Target, a cytochrome b5 heme-binding domain-containing protein from a fungus: MGKTFSAAEVNKHKSAESAWTIVDGGVYDVTEFLEDHPGGKKILLNSCGKDSSDSFWKFHSKKILTKTAAKMLIGSVEGQAKL

Starting design, the first baseline, an antibody Fv with VH and VL each numbered sequentially from its first residue: VH: EVQLQQSGAELVRPGASVKLSCTASGFSITYEFMHWVKQRPEQGLEWIGRIYPESGITRYAPKFQDKATITADTSSNTAYLQLSSLTSEDTAVYYCTRLNPPLGRAFDYWGQGTTLTVSS VL: DIQMTQTTSSLSASLGDRVTISCRASQDISNFLNWYQQKPDGTVKLLIYYTSSLQSGVPSRFSGSGSGTDYSLTISNLEQEDIATYFCQQSYSTLTTFGGGTKLEIK

Folding the sequences together gives this model.
Amino acid sequence: MGKTFSAAEVNKHKSAESAWTIVDGGVYDVTEFLEDHPGGKKILLNSCGKDSSDSFWKFHSKKILTKTAAKMLIGSVEGQAKL
Amino acid sequence: EVQLQQSGAELVRPGASVKLSCTASGFSITYEFMHWVKQRPEQGLEWIGRIYPESGITRYAPKFQDKATITADTSSNTAYLQLSSLTSEDTAVYYCTRLNPPLGRAFDYWGQGTTLTVSS
Amino acid sequence: DIQMTQTTSSLSASLGDRVTISCRASQDISNFLNWYQQKPDGTVKLLIYYTSSLQSGVPSRFSGSGSGTDYSLTISNLEQEDIATYFCQQSYSTLTTFGGGTKLEIK
């Protein structure tokens, strides 16, 4: 798997069949987690295909990113260093 | 070292139920997507379903929705597959495995398999 | 459902040969194609994930390629330990499916 992805490639992954999101330059594949998201499938899916950093940090602690989301990190967005 | 240790071979009669187990060592199953796969000699590999133990939420392939029940016990680090109303079509090897999203959503570790024989 | 087809069910080759195993998906799976090796004793391990990424501990003589609906696994410089059945799997859909397998024998 490539470690960097273009924004255009991430934008292809915004459906229940395949869902990716960007948080602080990291690309997360949340497809398998959609049904298990405590805030609901629809809420998470609406954040996919794009940078959801602002929305993510409004509702989640750093503990969520390091504990749960880290297991879904597949790489970083192209043209910007992973934060 | 990561291992998935499955329960031993089962010989059961049609109409019965059986519960197969898969105990993990080297990692906690709590935040892992634990899956089950069926293999018949003539049918190849078929995905049965999965559980995310932290949420307890399961998903099943349509073929197995009325056949299989997947559960997990995080205190014993064990996932279970229960098969009901057994028929000869359930004779197969059953694997537990872990889905790893960063690895292309591939199954990165597999148990050794449990042979189930359904015979009169 | 996404059907995965491995048209070659068995393949025989000599030590040192290069072989290619094909896998076709019934629709575009966006490179979510993984390869597994099942040894004769039933042991299964991941070889290649996301079309071309080599799993840790897998020899570099294994490689994968493809896109869209057509994918392949190549094994160069065949060794005795490569006697196994090779399965492709699409992981694009959460309803994941496998190819029928290709059994490799060394003659």

The structures and binding outcomes described here are all computed predictions; none has been measured.

### Variant 1: VH F33R

Phe33 sits in CDR-H1 of VH, where its ring packs against Glu32 and Phe33 of the target. Does F33R make the binder stick better to the target?

Result: No, binding is predicted to become far worse, and the baseline stays as it is. The model no longer settles on a trustworthy placement for the complex, so no contacts can be read for Arg33. Arginine could in principle attract the target's acidic Glu32, but it gives up the aromatic ring that met Phe33, and that loss probably matters more.

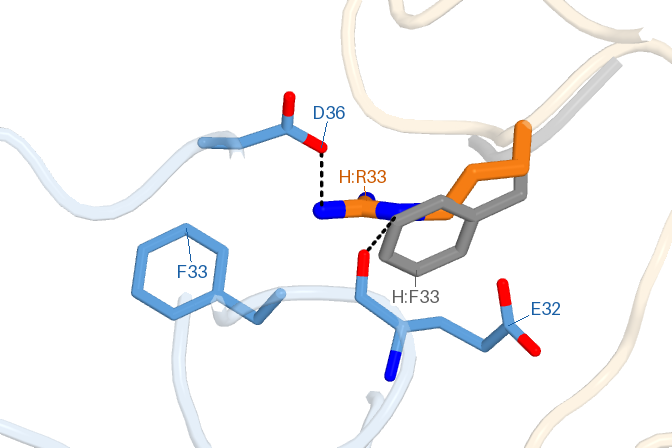
VH F33R near target residues Glu32, Phe33 and Asp36, with the old side chain in gray, the new one in orange and the target's residues in blue. Only one of the repeated predictions is pictured each time, with dashes for its possible hydrogen bonds; the text goes by what most predictions agree on, which may be fewer bonds.

### Variant 2: VL F32H

Phe32 in CDR-L1 of VL only grazes the target, near His13, Ser18, Trp20 and Asp29. True or false: F32H makes the binder a weaker binder of the target.

Result: False; predicted binding hardly shifts, and the baseline is kept. His32 still lightly meets His13, Ser18 and Trp20. Elsewhere, VH Arg105 gives up a hydrogen bond to Ser18 but now packs on Asp29, and VL Ser53 gains a hydrogen bond to Lys3. A side chain with so little contact probably has little to lose.

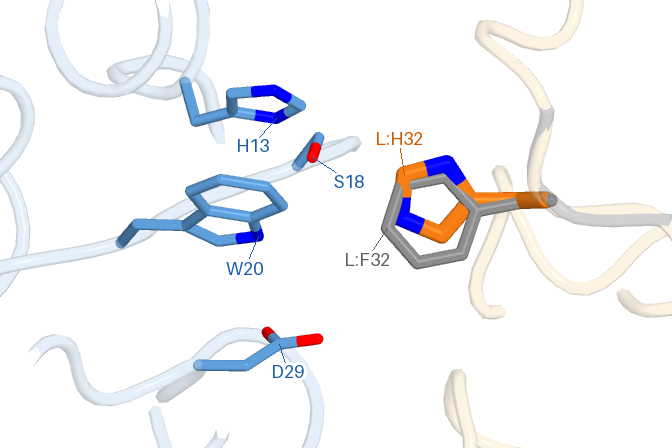
VL F32H near target residues His13, Ser18, Trp20 and Asp29.

### Variant 3: VH E32G

Glu32, also in CDR-H1, forms a salt bridge with the target's Lys71. Is complex formation with the target favoured or disfavoured by E32G?

Result: Strongly disfavoured, according to the prediction, so the change is dropped. With Gly32 in place, the modelled complex has no reliable arrangement. Glycine has no side chain and no charge, so the likely reason is that Lys71 loses its acidic partner.

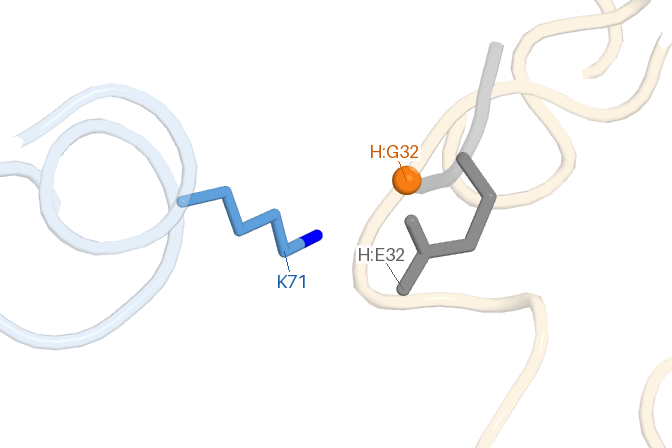
VH E32G near target residue Lys71.

### Variant 4: VL Y92D

Tyr92 lies in CDR-L3 and packs on Glu17 of the target. How would binding to the target shift if the binder took on Y92D?

Result: It would probably weaken a great deal, by the prediction, and the baseline does not move. No dependable pose emerges for Asp92. The change puts a negative charge where the neighbour, Glu17, is already negative, so repulsion is a plausible cause, together with the lost aromatic ring.

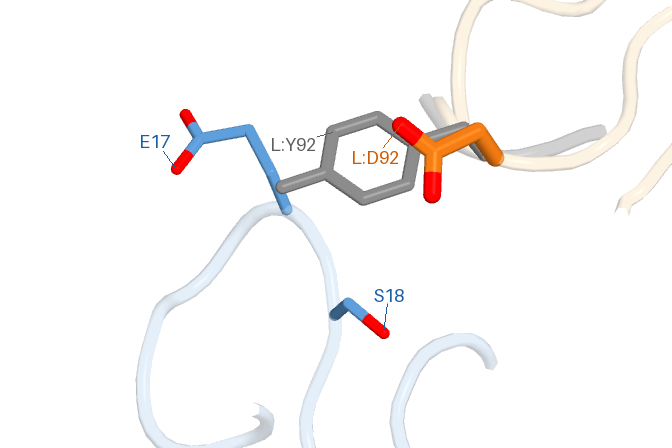
VL Y92D near target residues Glu17 and Ser18.

### Variant 5: VH P101D

Pro101, in CDR-H3, packs on the target's Met72. Is binding to the target preserved in the P101D variant?

Result: No, it is sharply reduced in the prediction, and Pro101 stays. The model cannot place this variant with confidence. Met72 is nonpolar, and a charged aspartate is probably a poor substitute for a nonpolar residue against it.

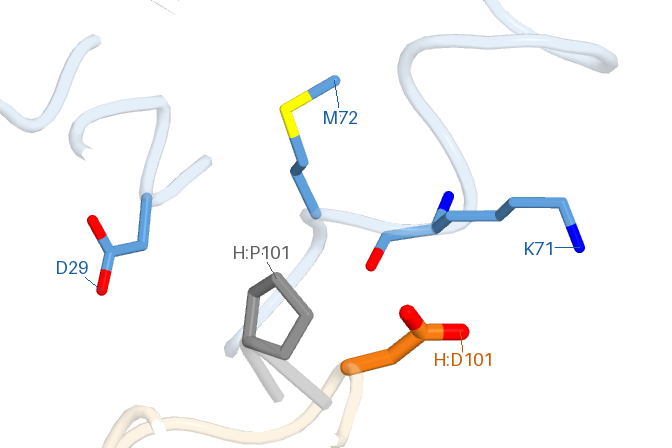
VH P101D, laid onto the earlier design's pose, near target residues Asp29, Lys71 and Met72.

### Variant 6: VH Y52K

Tyr52 in CDR-H2 packs on the target's Phe33 and Asp36. Quick sanity check on Y52K: gain, loss, or wash?

Result: Loss, and a large one as predicted; the baseline holds. Lys52 has no pose that can be relied on. Lysine's positive charge might seem suited to Asp36, but it cannot replace the aromatic ring beside Phe33, which is probably the greater need here.

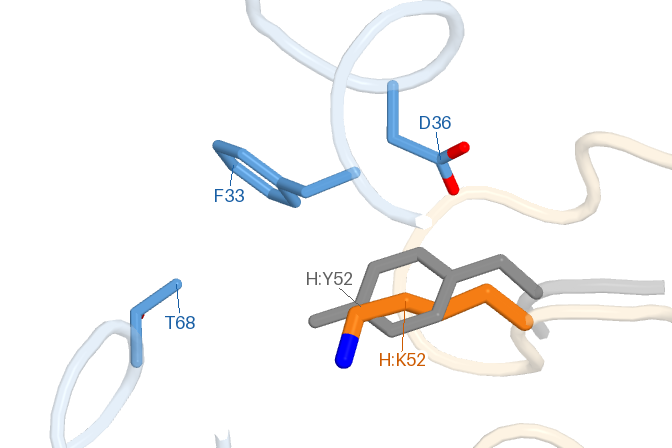
VH Y52K near target residues Phe33, Asp36 and Thr68.

### Variant 7: VL T94R

Thr94, in CDR-L3, makes only slight contact with Thr31 and Glu32 of the target. Does T94R make the binder stick better to the target?

Result: Yes, predicted binding improves, and this variant becomes the new baseline. Arg94 forms a salt bridge with the target's Glu35, packs on Thr31 and uses its side chain to hydrogen-bond to the backbone of Ala16. It also sits near Lys41, a like charge. On VH, Arg50 and Arg59 gain salt bridges with the target's Glu32 and His35 gains a hydrogen bond to it, while Ile57 stops packing on Asp36. A long, positive side chain probably suits this acidic surface better than a short, neutral one.

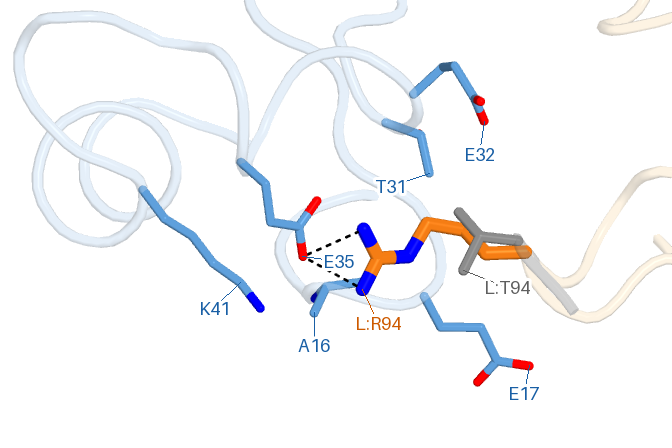
VL T94R near target residues Ala16, Glu17, Thr31, Glu32, Glu35 and Lys41.

### Variant 8: VL Y92D

The earlier change at this position returns, now with Arg94 two residues away. In this baseline Tyr92 touches Glu17 only lightly. True or false: Y92D makes the binder a weaker binder of the target.

Result: True, it is predicted to be weaker, and the baseline keeps Tyr92. Asp92 also just brushes Glu17. VL Arg94 now packs on Glu17 and hydrogen-bonds to it through its own backbone, but loses its bond to the backbone of Ala16. As before, an acid facing an acid is a likely part of the problem.

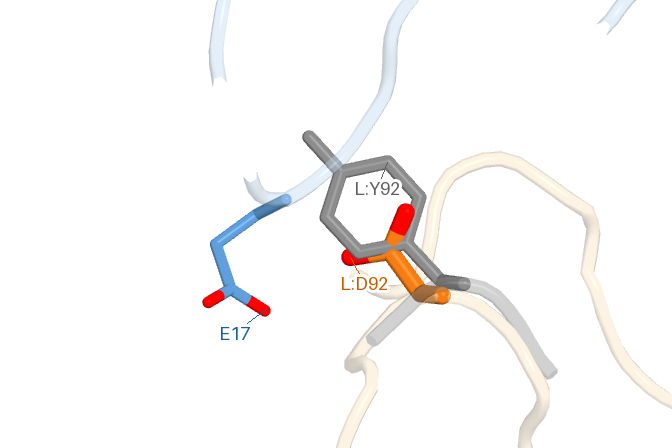
VL Y92D near target residue Glu17.

### Variant 9: VH Y31L

Tyr31 in CDR-H1 packs on the target's Lys71. Is complex formation with the target favoured or disfavoured by Y31L?

Result: Favoured, in the prediction, and Leu31 is carried into the new baseline. It packs on both Lys67 and Lys71. There are costs on VL: Phe32 no longer packs on Trp20, and Arg94 loses its hydrogen bond to the backbone of Ala16. Leucine's greasy side chain can pack against the carbon-rich stretches of the lysines, which may be why it does well here.

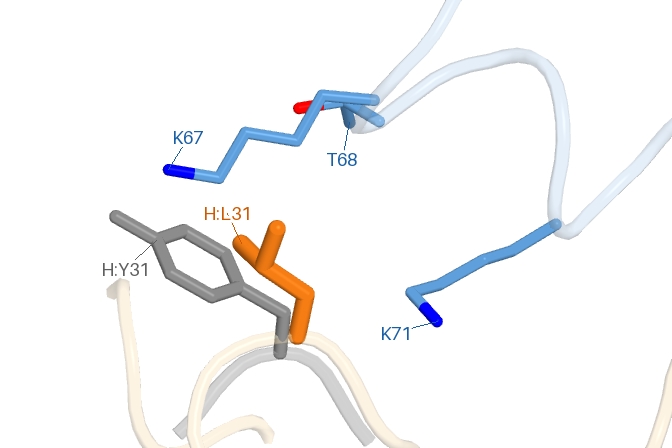
VH Y31L near target residues Lys67, Thr68 and Lys71.

### Variant 10: VH N100I

Asn100, in CDR-H3, has only a faint contact with Lys71 of the target. How would binding to the target shift if the binder took on N100I?

Result: It would likely weaken, the prediction says, so Asn100 is retained. Ile100 makes no lasting contact with the target. Isoleucine cannot offer the polar group that asparagine has, but the original contact is so slight that its loss does not fully explain the drop.

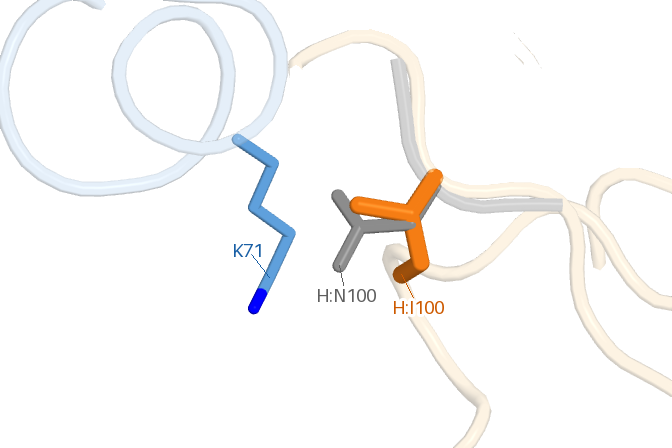
VH N100I near target residue Lys71.

### Variant 11: VH F33R

The change from the first variant is tried again on the improved baseline, where Phe33 still packs on the target's Glu32 and Phe33. Is binding to the target preserved in the F33R variant?

Result: No, it is again predicted to fall steeply, and Phe33 remains. Once more the complex has no placement the model supports. The two earlier gains do not rescue the change, which fits the inference that an aromatic side chain is needed beside the target's Phe33.

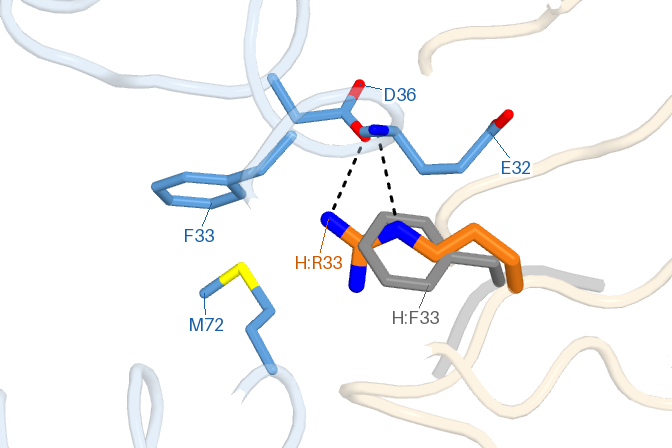
VH F33R near target residues Glu32, Phe33, Asp36 and Met72.

### Variant 12: VH P102W

Pro102 in CDR-H3 packs on Lys71 and Met72 of the target. Quick sanity check on P102W: gain, loss, or wash?

Result: Loss, as predicted, and the baseline is unchanged. Trp102 packs on a different set of residues, Met1, Gly2, Leu73 and Ile74, and forms a backbone-to-backbone hydrogen bond with Met1. More contacts do not mean better binding here. Tryptophan is much larger than proline, and its bulk may be hard to accommodate.

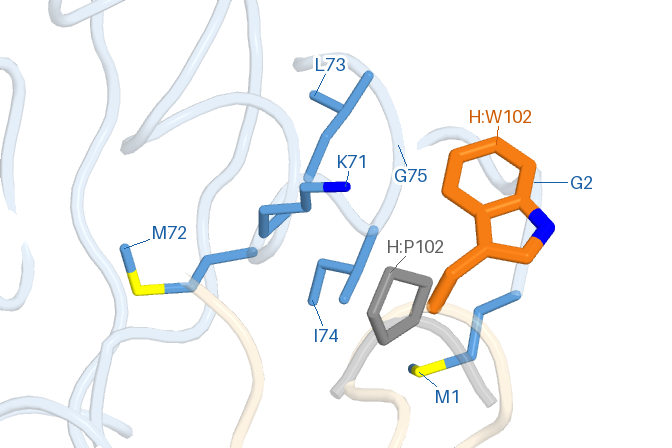
VH P102W near target residues Met1, Gly2, Lys71, Met72, Leu73, Ile74 and Gly75.

### Variant 13: VH R105Q

Arg105, in CDR-H3, has a salt bridge with the target's Asp29, hydrogen bonds to Ser18 and Thr31, and packing on Thr31. Does R105Q make the binder stick better to the target?

Result: No, it makes predicted binding far worse, and Arg105 stays. The model gives no firm position for Gln105. Glutamine is polar but uncharged, so it cannot form a salt bridge with Asp29, and that is the likely reason.

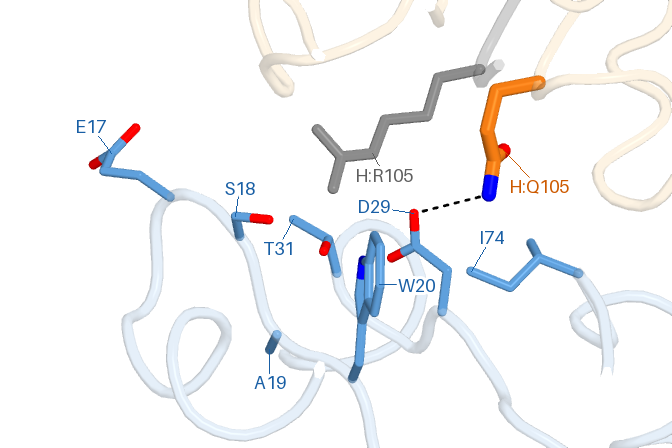
VH R105Q near target residues Glu17, Ser18, Ala19, Trp20, Asp29, Thr31 and Ile74.

### Variant 14: VL Y49R

Tyr49 is a framework residue of VL that only skims Met1 of the target. True or false: Y49R makes the binder a weaker binder of the target.

Result: True, it is predicted to be much weaker, and the change is not kept. Arg49 has no steady contact with the target, while VH Pro102 newly packs on Ile74. These small differences do not account for so large a drop.

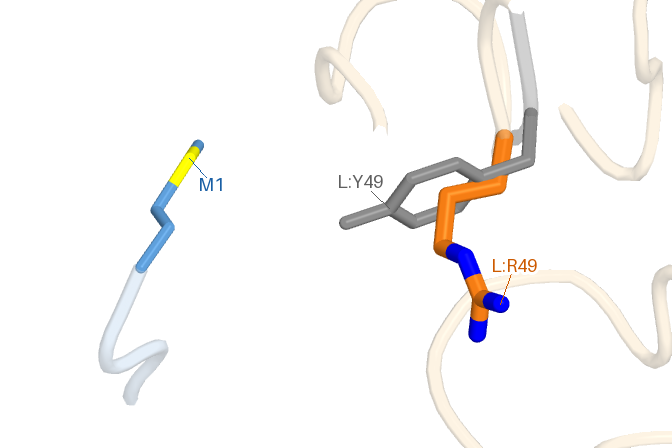
VL Y49R near target residue Met1.

### Variant 15: VH R105Y

Arg105 is tested again, with its salt bridge to Asp29 and its contacts with Ser18 and Thr31 all intact in the baseline. Is complex formation with the target favoured or disfavoured by R105Y?

Result: Heavily disfavoured in the prediction, so the baseline keeps its arginine. Tyr105 leaves the model without a credible pose. Tyrosine is large and can hydrogen-bond, but it carries no positive charge to pair with Asp29. Glutamine shares that shortfall.

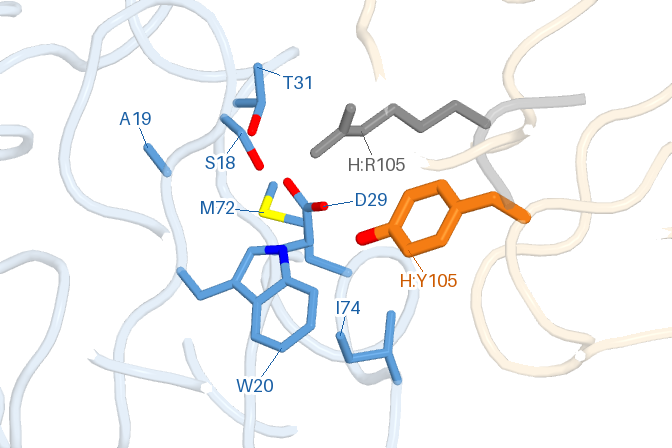
VH R105Y near target residues Ser18, Ala19, Trp20, Asp29, Thr31, Met72 and Ile74.

### Variant 16: VH P102L

Pro102 packs on the target's Lys71 and Met72. How would binding to the target shift if the binder took on P102L?

Result: It would likely weaken severely, by the prediction, and Pro102 is kept. Yet Leu102 packs on Lys71, Met72 and also Leu73, and VL Arg94 regains its hydrogen bond to the backbone of Ala16. The one listed loss is VH Glu32's packing on Lys71. The contacts do not explain the size of the drop.

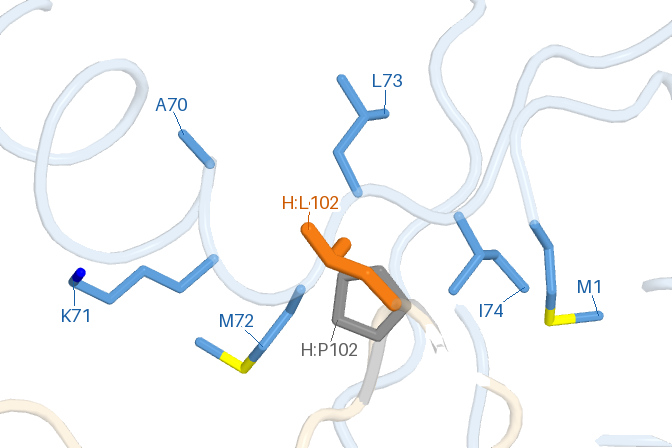
VH P102L near target residues Met1, Ala70, Lys71, Met72, Leu73 and Ile74.

### Variant 17: VH R50S

Arg50 in CDR-H2 forms a salt bridge with the target's Asp36, and its side chain hydrogen-bonds to the backbone of Glu32. Is binding to the target preserved in the R50S variant?

Result: No, it is greatly reduced in the prediction, and Arg50 stays. Ser50 has no stable contact with the target. VL Arg94 picks up a salt bridge with the target's Glu32 and is no longer close to Lys41, but VH Leu31 loses its packing on Lys67 and VH Glu32 its packing on Lys71. Serine is short and neutral, so it probably cannot stand in for arginine beside these acids.

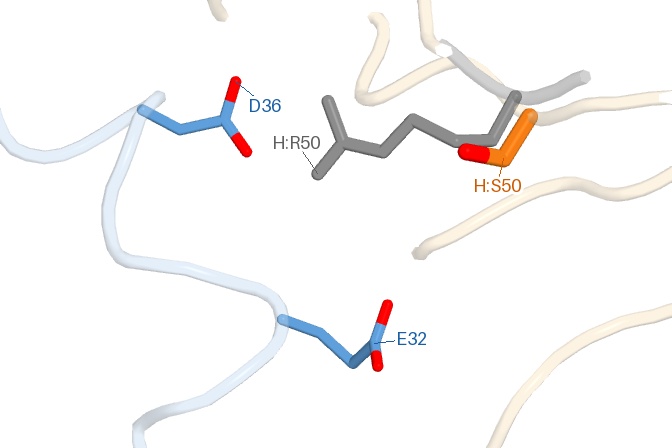
VH R50S near target residues Glu32 and Asp36.

### Variant 18: VH P101I

Pro101 packs on the target's Met72 in the current baseline. Quick sanity check on P101I: gain, loss, or wash?

Result: Gain, as predicted, and Ile101 enters the baseline. It packs on both Asp29 and Met72. Elsewhere, VH Ile57 moves its packing from Glu35 to Asp36, and VL Arg94 now packs on the target's Glu32. VH Pro102 stops packing on Met72, and VH Arg105 loses its hydrogen bond to Thr31. A larger nonpolar side chain probably covers Met72 better, in keeping with the poor result for aspartate here.

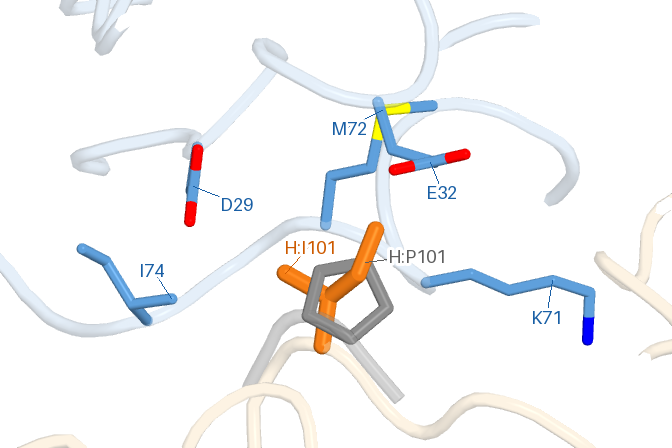
VH P101I near target residues Asp29, Glu32, Lys71, Met72 and Ile74.

### The final design

The best design carries VL T94R, VH Y31L and VH P101I, and is predicted to bind far better than the starting design: VH: EVQLQQSGAELVRPGASVKLSCTASGFSITLEFMHWVKQRPEQGLEWIGRIYPESGITRYAPKFQDKATITADTSSNTAYLQLSSLTSEDTAVYYCTRLNIPLGRAFDYWGQGTTLTVSS VL: DIQMTQTTSSLSASLGDRVTISCRASQDISNFLNWYQQKPDGTVKLLIYYTSSLQSGVPSRFSGSGSGTDYSLTISNLEQEDIATYFCQQSYSRLTTFGGGTKLEIK

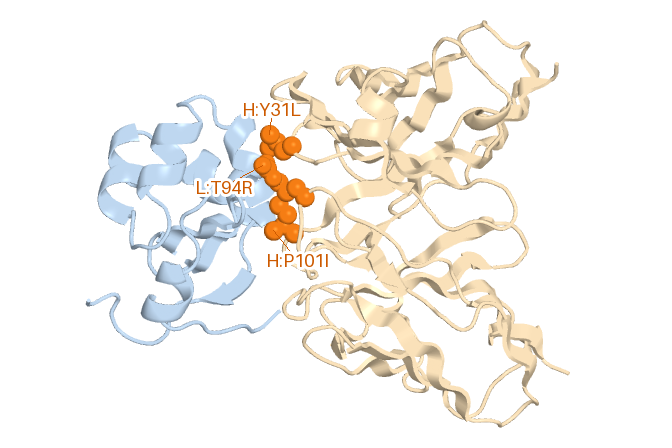
The whole final complex, with the target in pale blue, the binder in pale orange and the side chains that differ from the start shown as orange spheres.

### What this target wants from a binder

The predictions favor matching charge to charge. The target's acids, Asp29, Glu32, Glu35 and Asp36, call for arginines: VH Arg50 and Arg105, and VL Arg94. At VH 105, neither glutamine nor tyrosine will do. Lys71 calls for an acid, and VH Glu32 supplies it; only glycine was tried in its place.

They also favor aromatic rings at VH 33 and VH 52, next to the target's Phe33. Positive residues fail there despite the acids nearby. Nonpolar side chains suit VH 31, against Lys67 and Lys71, and VH 101, against Met72, where isoleucine helps and aspartate hurts, though the two were tested on different baselines.

Avoid an acid at VL 92, near Glu17. Keep proline at VH 102, since both larger replacements lose even while making ample contact. Leave VH Asn100 and VL Tyr49 alone too, although the contacts give little reason why. VL 32 appears more tolerant, on the evidence of a single change to histidine.